# Reading mutations in a minibinder against an endonuclease

The starting design is a 71-residue helical minibinder, modelled against an endonuclease from the Bacteroidota/Chlorobiota group. All structures and binding changes here are computed, with none measured in the lab.

Target: MAAYTYIVTNPGRKVLYVGVTNDLRRRIVEHYLERGSQKSFAGRYYCFNLIWYDSFPSMHEAIQAEKRIKGKKRKWKEDLVSQINPSWNFLNKEVLGEWPPNKTQPPKSS

Starting design: DLEGLPDEERIELFDEALGAIIEQLGGPEAIADADDLYKALQREYDADPEGFRRRMRRLMRRFRRARLAAQ

The binder sits on two helices and their connecting loop. From helix 1, Ile11, Phe14 and Leu18 lie against a target patch of Pro11, Val15, Tyr45 and Tyr46, flanked by polar contacts from binder Asp7 and Asp15. The loop meets target Lys73 and Lys77, and helix 2 covers target Phe41, Arg44 and Tyr45.

Mutations always refer to the binder. Each mutant is made from, and compared with, the parent: the best design so far.

## Pro28Arg + Ala32Tyr + Asp33Tyr + Asp35Val

What do three bulky loop residues and a valine in helix 2 do?

Result: The mutant is predicted to diminish binding sharply, and no reliable pose emerges. In the parent, Ala32 rests on target Lys73 and Asp33 forms a salt bridge with target Lys77. Removing two acids and adding arginine probably suits this basic surface poorly.

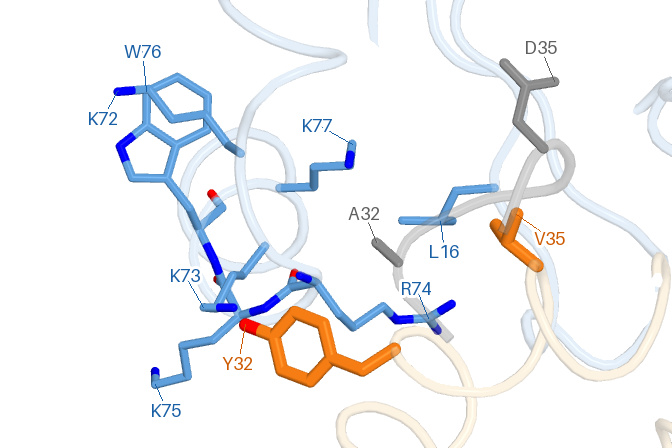
Asp35Val and Ala32Tyr are overlaid on the parent's pose near target Lys73, Arg74 and Lys77, with old side chains gray, new ones orange and target residues blue. These views use one predicted model apiece and draw its polar contacts as dashes; the text counts only contacts that most of the models share.

## Ala34Lys + Asp35Gln

How does helix 2 respond to longer side chains at its start?

Result: These are predicted to diminish binding greatly, leaving the pose uncertain. The parent's Ala34 hydrogen-bonds to target Leu16, backbone to backbone, while Asp35 touches target Phe41. So close an approach may leave no room for lysine.

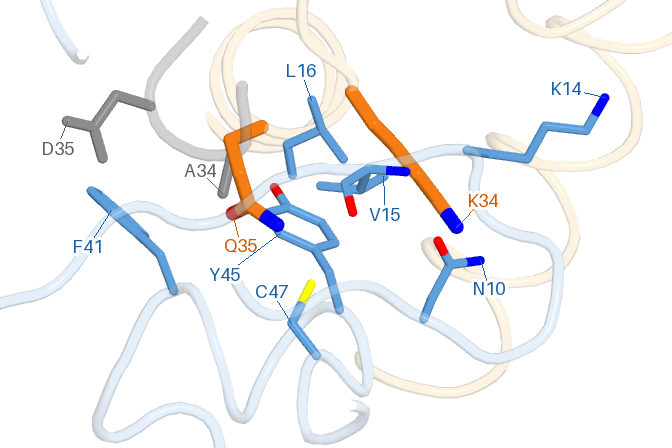
Ala34Lys and Asp35Gln are overlaid on the parent's pose near target Leu16, Phe41 and Tyr45.

## Pro28Val + Tyr38His

What follows from valine in the loop and a smaller ring in helix 2?

Result: The pair is predicted to boost binding greatly and becomes the parent. Proline only grazed target Arg74, whereas Val28 lies against both that residue and target Lys14. His38 keeps tyrosine's contact with target Phe41 and now hydrogen-bonds to target Arg44. Either change could account for the gain.

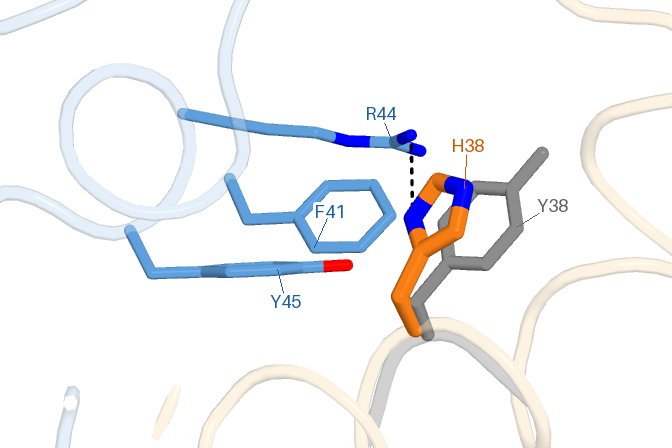
Tyr38His is shown with target Phe41, Arg44 and Tyr45.

## Ile11Thr + Ile31Leu

What if one isoleucine turns polar and another changes its branching?

Result: Predicted binding diminishes steeply, with no dependable pose. The parent's Ile11 nestles against target Pro11, Tyr46 and Phe48, while Ile31 only brushes target Arg74. Putting a smaller, polar side chain among those rings is the likelier cause.

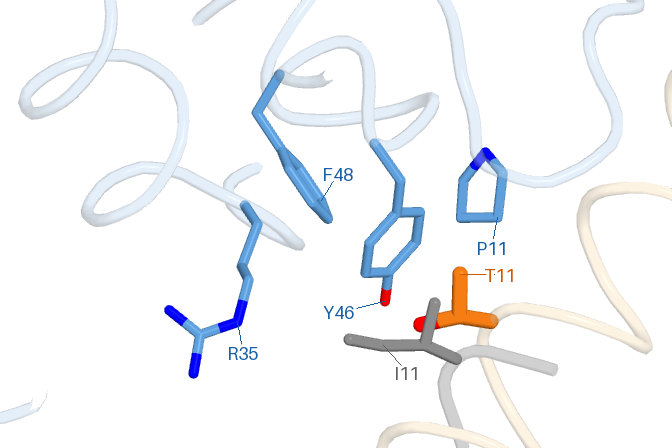
Ile11Thr is shown with target Pro11, Tyr46 and Phe48.

## Asp7His + Phe14Tyr + Leu18Ile + Tyr45Ser

How do three changes in helix 1 and one in helix 2 fare?

Result: Together they are predicted to diminish binding. His7 touches target Arg35 but forfeits the salt bridge. Tyr14 keeps target Tyr46 and loses target Tyr45, which Ile18 still contacts. The binder's Ser45 gives up a marginal contact with target Arg44. The lost charge pair and ring contact may outweigh new packing elsewhere.

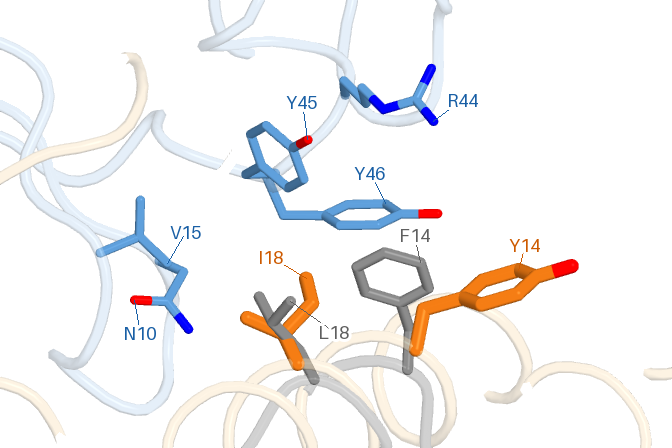
Leu18Ile and Phe14Tyr are shown with target Val15, Tyr45 and Tyr46.

## Leu18Met + Leu37Tyr

What happens when a leucine in each interface helix is replaced?

Result: The mutant is predicted to diminish binding severely and cannot be placed with confidence. Both leucines lean on target Tyr45 in the parent, and Leu37 also meets target Val15. A tyrosine ring may crowd this shared space, though methionine could contribute.

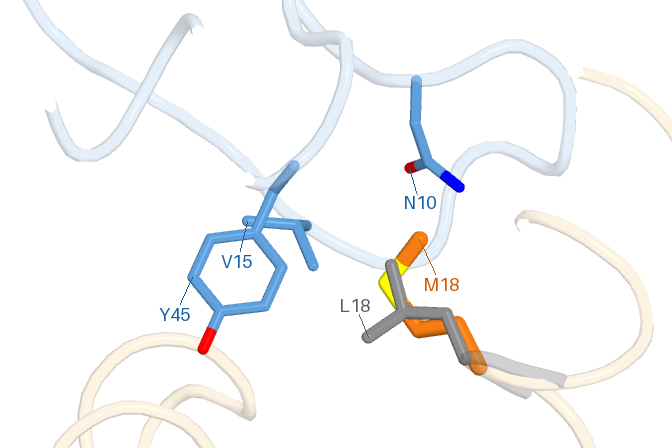
Leu18Met is shown with target Asn10, Val15 and Tyr45.

## Asp35Phe + His38Trp

What do two large aromatics in helix 2 bring?

Result: They are predicted to diminish binding heavily, and the pose is unresolved. Both parent residues already touch target Phe41, so larger rings may not fit. The swap also removes the histidine that hydrogen-bonds to target Arg44.

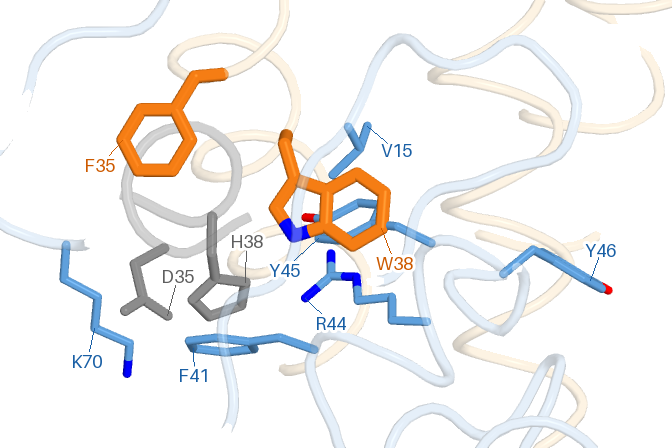
His38Trp and Asp35Phe are overlaid on the parent's pose near target Phe41, Arg44 and Tyr45.

## Ala34Ser + Arg53Asp

What comes of a hydroxyl in helix 2 and a charge reversal in helix 3?

Result: This combination is predicted to diminish binding. The pose moves, and Ser34 keeps neither alanine's backbone bond to target Leu16 nor its packing on target Tyr17. Binder Val28, Asp33 and Asp35 also lose contacts. Position 53 skims target Gln38 both before and after, so serine is the more plausible cause.

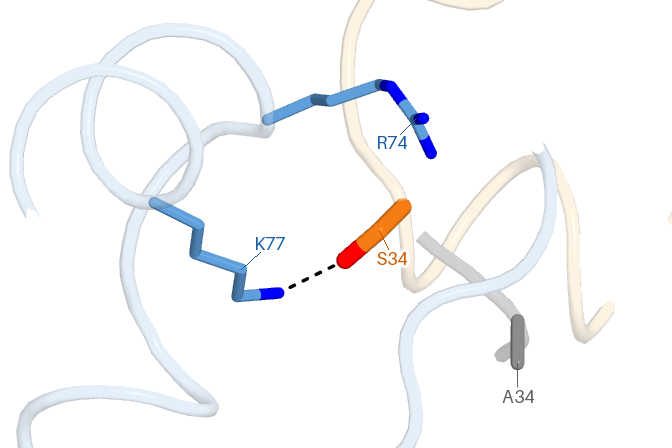
Ala34Ser is shown near target Arg74 and Lys77, with the parent overlaid on the new pose.

## Ile11Val + Val28Ala

What is the effect of trimming two hydrophobic side chains?

Result: Trimming is predicted to diminish binding. Val11 retains target Tyr46 but loses target Pro11 and Phe48, and Ala28 retains target Arg74 but loses target Lys14. Binder Asp7's salt bridge also disappears. The shorter side chains seem to underfill their sites.

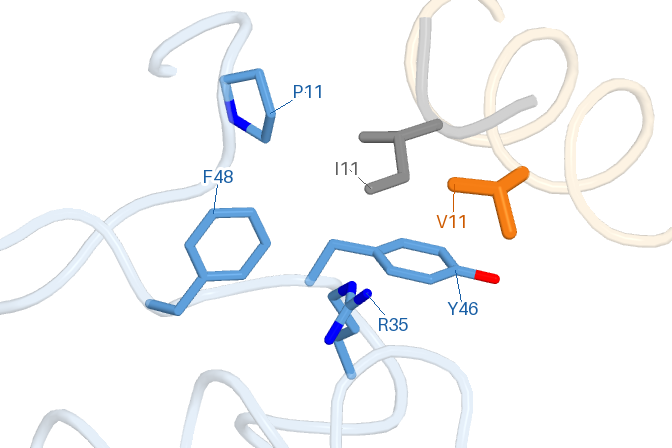
Ile11Val is shown with target Pro11, Tyr46 and Phe48.

## Asp7Glu + Leu37Val

What about a longer acid in helix 1 and a shorter hydrophobe in helix 2?

Result: The two are predicted to boost binding, and this mutant becomes the parent. Glu7 keeps the salt bridge to target Arg35 and adds packing against it. Val37 makes only glancing contacts, where leucine pressed on target Val15 and Tyr45.

As the binder resettles, its Asp36 replaces Asp33 as the partner of target Lys77, its Phe52 reaches target Tyr45, and its Ile11 leaves target Pro11. The gain may come from glutamate's reach or from the new seating.

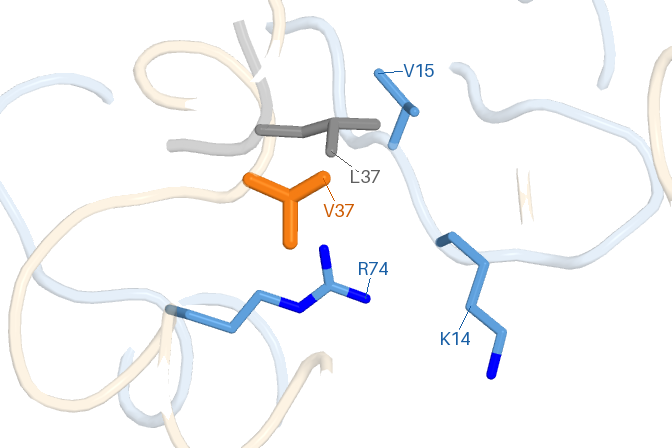
Leu37Val is shown near target Lys14, Val15 and Arg74, with the parent overlaid on the new pose.

## Ile11Trp + Phe14Trp + Asp15Asn + Leu18Thr

How does a reworked face of helix 1 perform?

Result: It is predicted to diminish binding drastically, with no trustworthy pose. The parent's Ile11, Phe14 and Leu18 cover target Tyr45 and Tyr46, while Asp15 hydrogen-bonds to target Asn10 and Gly12. Two tryptophans may overfill this surface, and threonine offers less nonpolar area than leucine.

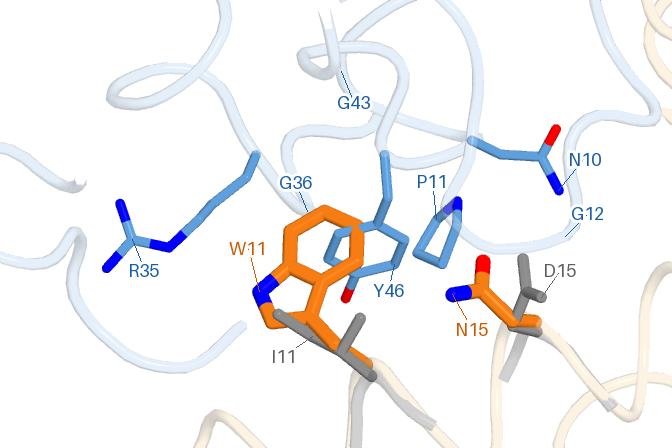
Asp15Asn and Ile11Trp are overlaid on the parent's pose near target Asn10, Pro11, Gly12 and Tyr46.

## Asp15Ser + Ala32Ser

What do serines in helix 1 and the loop do?

Result: They are predicted to diminish binding greatly. Ser15 preserves aspartate's hydrogen bonds to target Asn10 and the Gly12 backbone. Ser32 trades packing on target Arg74 for a backbone hydrogen bond with it. Binder Ile11 regains target Pro11, but binder Ile22 and Val28 leave target Lys14, and Val28 also leaves target Arg74. That lost packing may explain the drop.

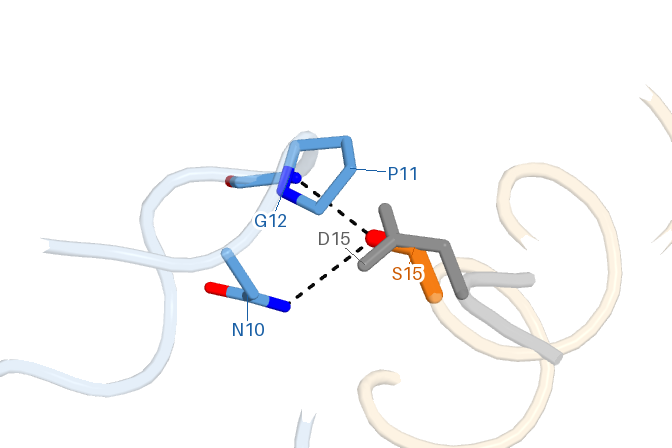
Asp15Ser is shown with target Asn10, Pro11 and Gly12.

## Asp15Ser + Gln42Lys

What if Ser15 is paired with a lysine in helix 2?

Result: This pairing is predicted to diminish binding. Ser15 again keeps its hydrogen bonds. Lys42 grazes target Tyr45, where glutamine grazed target Phe41 and Arg44. Binder Val28 loses target Lys14, and binder Asp36 loses its salt bridge to target Lys77. Extra positive charge may be unwelcome here.

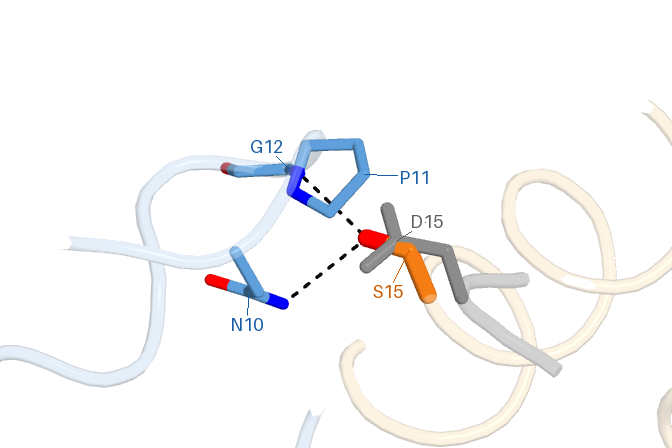
Asp15Ser is shown beside target Asn10, Pro11 and Gly12.

## Asp15Ser + Ala30Arg + Ala32Ser + Asp35Glu

How do both serines fare alongside a loop arginine and a longer acid in helix 2?

Result: The set is predicted to boost binding and becomes the parent. In a shifted pose, Ser15 keeps its bonds, while Ser32 rests on target Arg74 and gains a backbone bond to target Leu16. Glu35 reaches target Phe41, which aspartate no longer touched. Binder Asp33 takes target Lys77 back from Asp36, although binder Glu29 comes near the like charge of target Glu78.

The serines alone scored far below the same parent, so Ala30Arg, Asp35Glu or both turn the prediction around. Arg30 has no lasting target contact, making Glu35 the easier explanation, though it is not isolated.

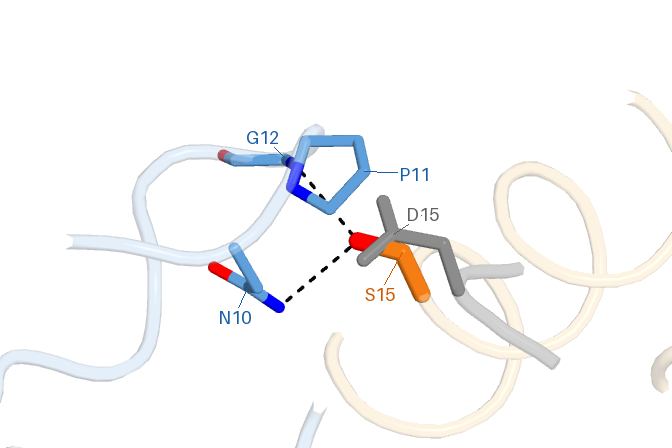
Asp15Ser is shown next to target Asn10, Pro11 and Gly12.

## Gly4Asp + Glu50Asp

What happens with aspartates near the N-terminus and in helix 3?

Result: Predicted binding diminishes sharply. Neither position holds a contact with the target, before or after. Binder Asp33 loses its salt bridge to target Lys77, but the contacts do not explain so large a drop.

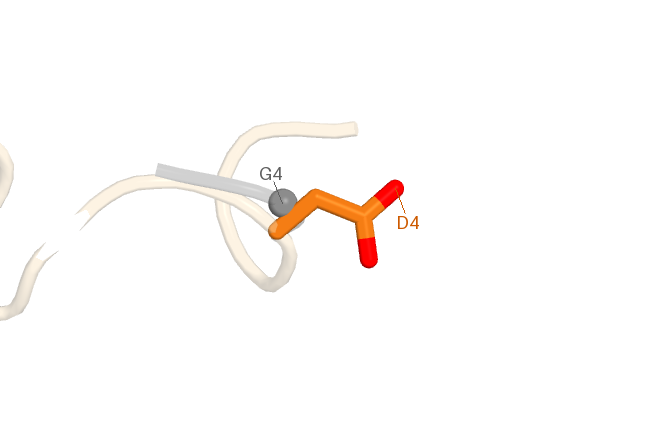
Gly4Asp is shown, with no target residue near enough to draw.

## Ser15Phe + Leu18Ala + Val28Gln + Ala34Arg

What follows from resizing four interface residues?

Result: The mutant is predicted to diminish binding severely, and no convincing pose remains. Phenylalanine cannot make serine's side-chain hydrogen bonds, alanine may fall short of target Tyr45, and glutamine makes a packing position polar. Arginine probably crowds the backbone contact with target Leu16. Any of these could be responsible.

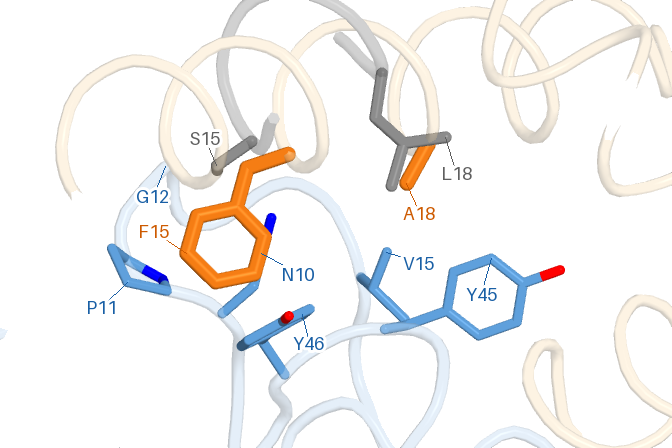
Ser15Phe and Leu18Ala are shown with target Asn10, Pro11, Gly12 and Tyr45.

## Ile22Gln + Val37Tyr

How do an amide in helix 1 and a ring in helix 2 behave?

Result: They are predicted to diminish binding greatly. Gln22, like isoleucine, only skims target Lys14. Tyr37 keeps target Val15 but loses valine's contact with target Tyr45. The pose moves, separating binder Ser15 from target Pro11 and binder Val28 from target Lys14. Both mutants carrying Tyr37 fare poorly, suggesting that the ring is too large.

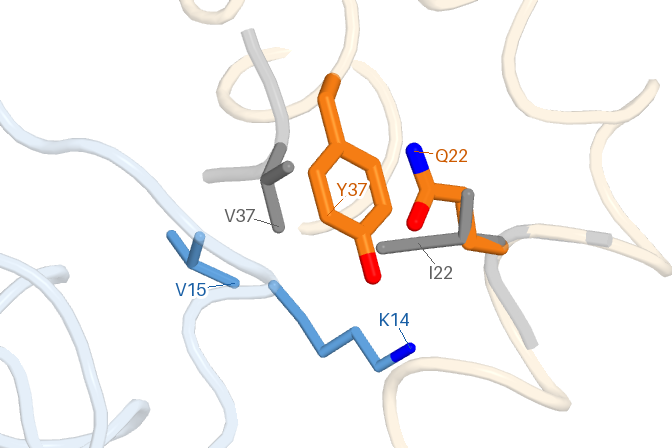
Val37Tyr and Ile22Gln are shown near target Lys14 and Val15, with the parent overlaid on the new pose.

## The final design

The best design carries Asp7Glu + Asp15Ser + Pro28Val + Ala30Arg + Ala32Ser + Asp35Glu + Leu37Val + Tyr38His. It is predicted to bind far better than the start, with a confidently modelled interface.

Final design: DLEGLPEEERIELFSEALGAIIEQLGGVERISDAEDVHKALQREYDADPEGFRRRMRRLMRRFRRARLAAQ

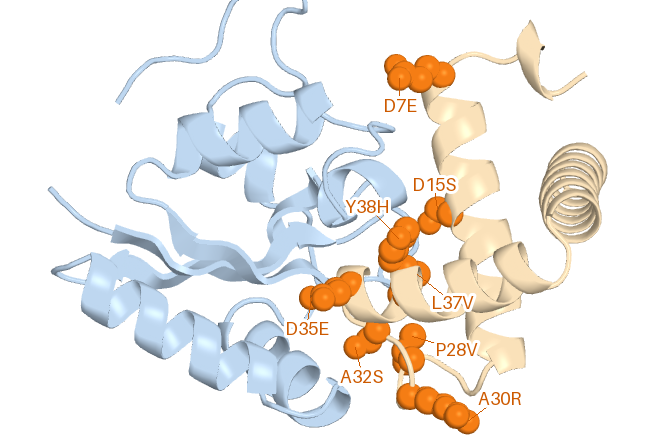
The final complex has the target in pale blue, the binder in pale orange and side chains that differ from the start as orange spheres.

## What this target wants

Because mutations came in groups, these preferences are inferences. The predictions favor a closely fitted hydrophobic center, with binder Ile11, Phe14, Leu18 and Val37 covering target Pro11, Val15, Tyr45 and Tyr46. They also favor a small Ala34, which lets the binder's backbone pair with target Leu16.

At the binder's rim, they favor acids facing target Arg35 and Lys77 (Glu7 and Asp33), and a small hydrogen-bonding residue at position 15. Val28 fits against target Lys14 and Arg74. Glu35 and His38 cover target Phe41, with the histidine also hydrogen-bonding to target Arg44 and Tyr45. Ser15 and Ser32 are favored only together with Arg30 and Glu35.

The predictions argue against shrinking binder positions 11 and 18, enlarging position 34, placing tyrosine at 37 or tryptophan at 38, and stripping acids from the side that faces the target's lysines and arginines.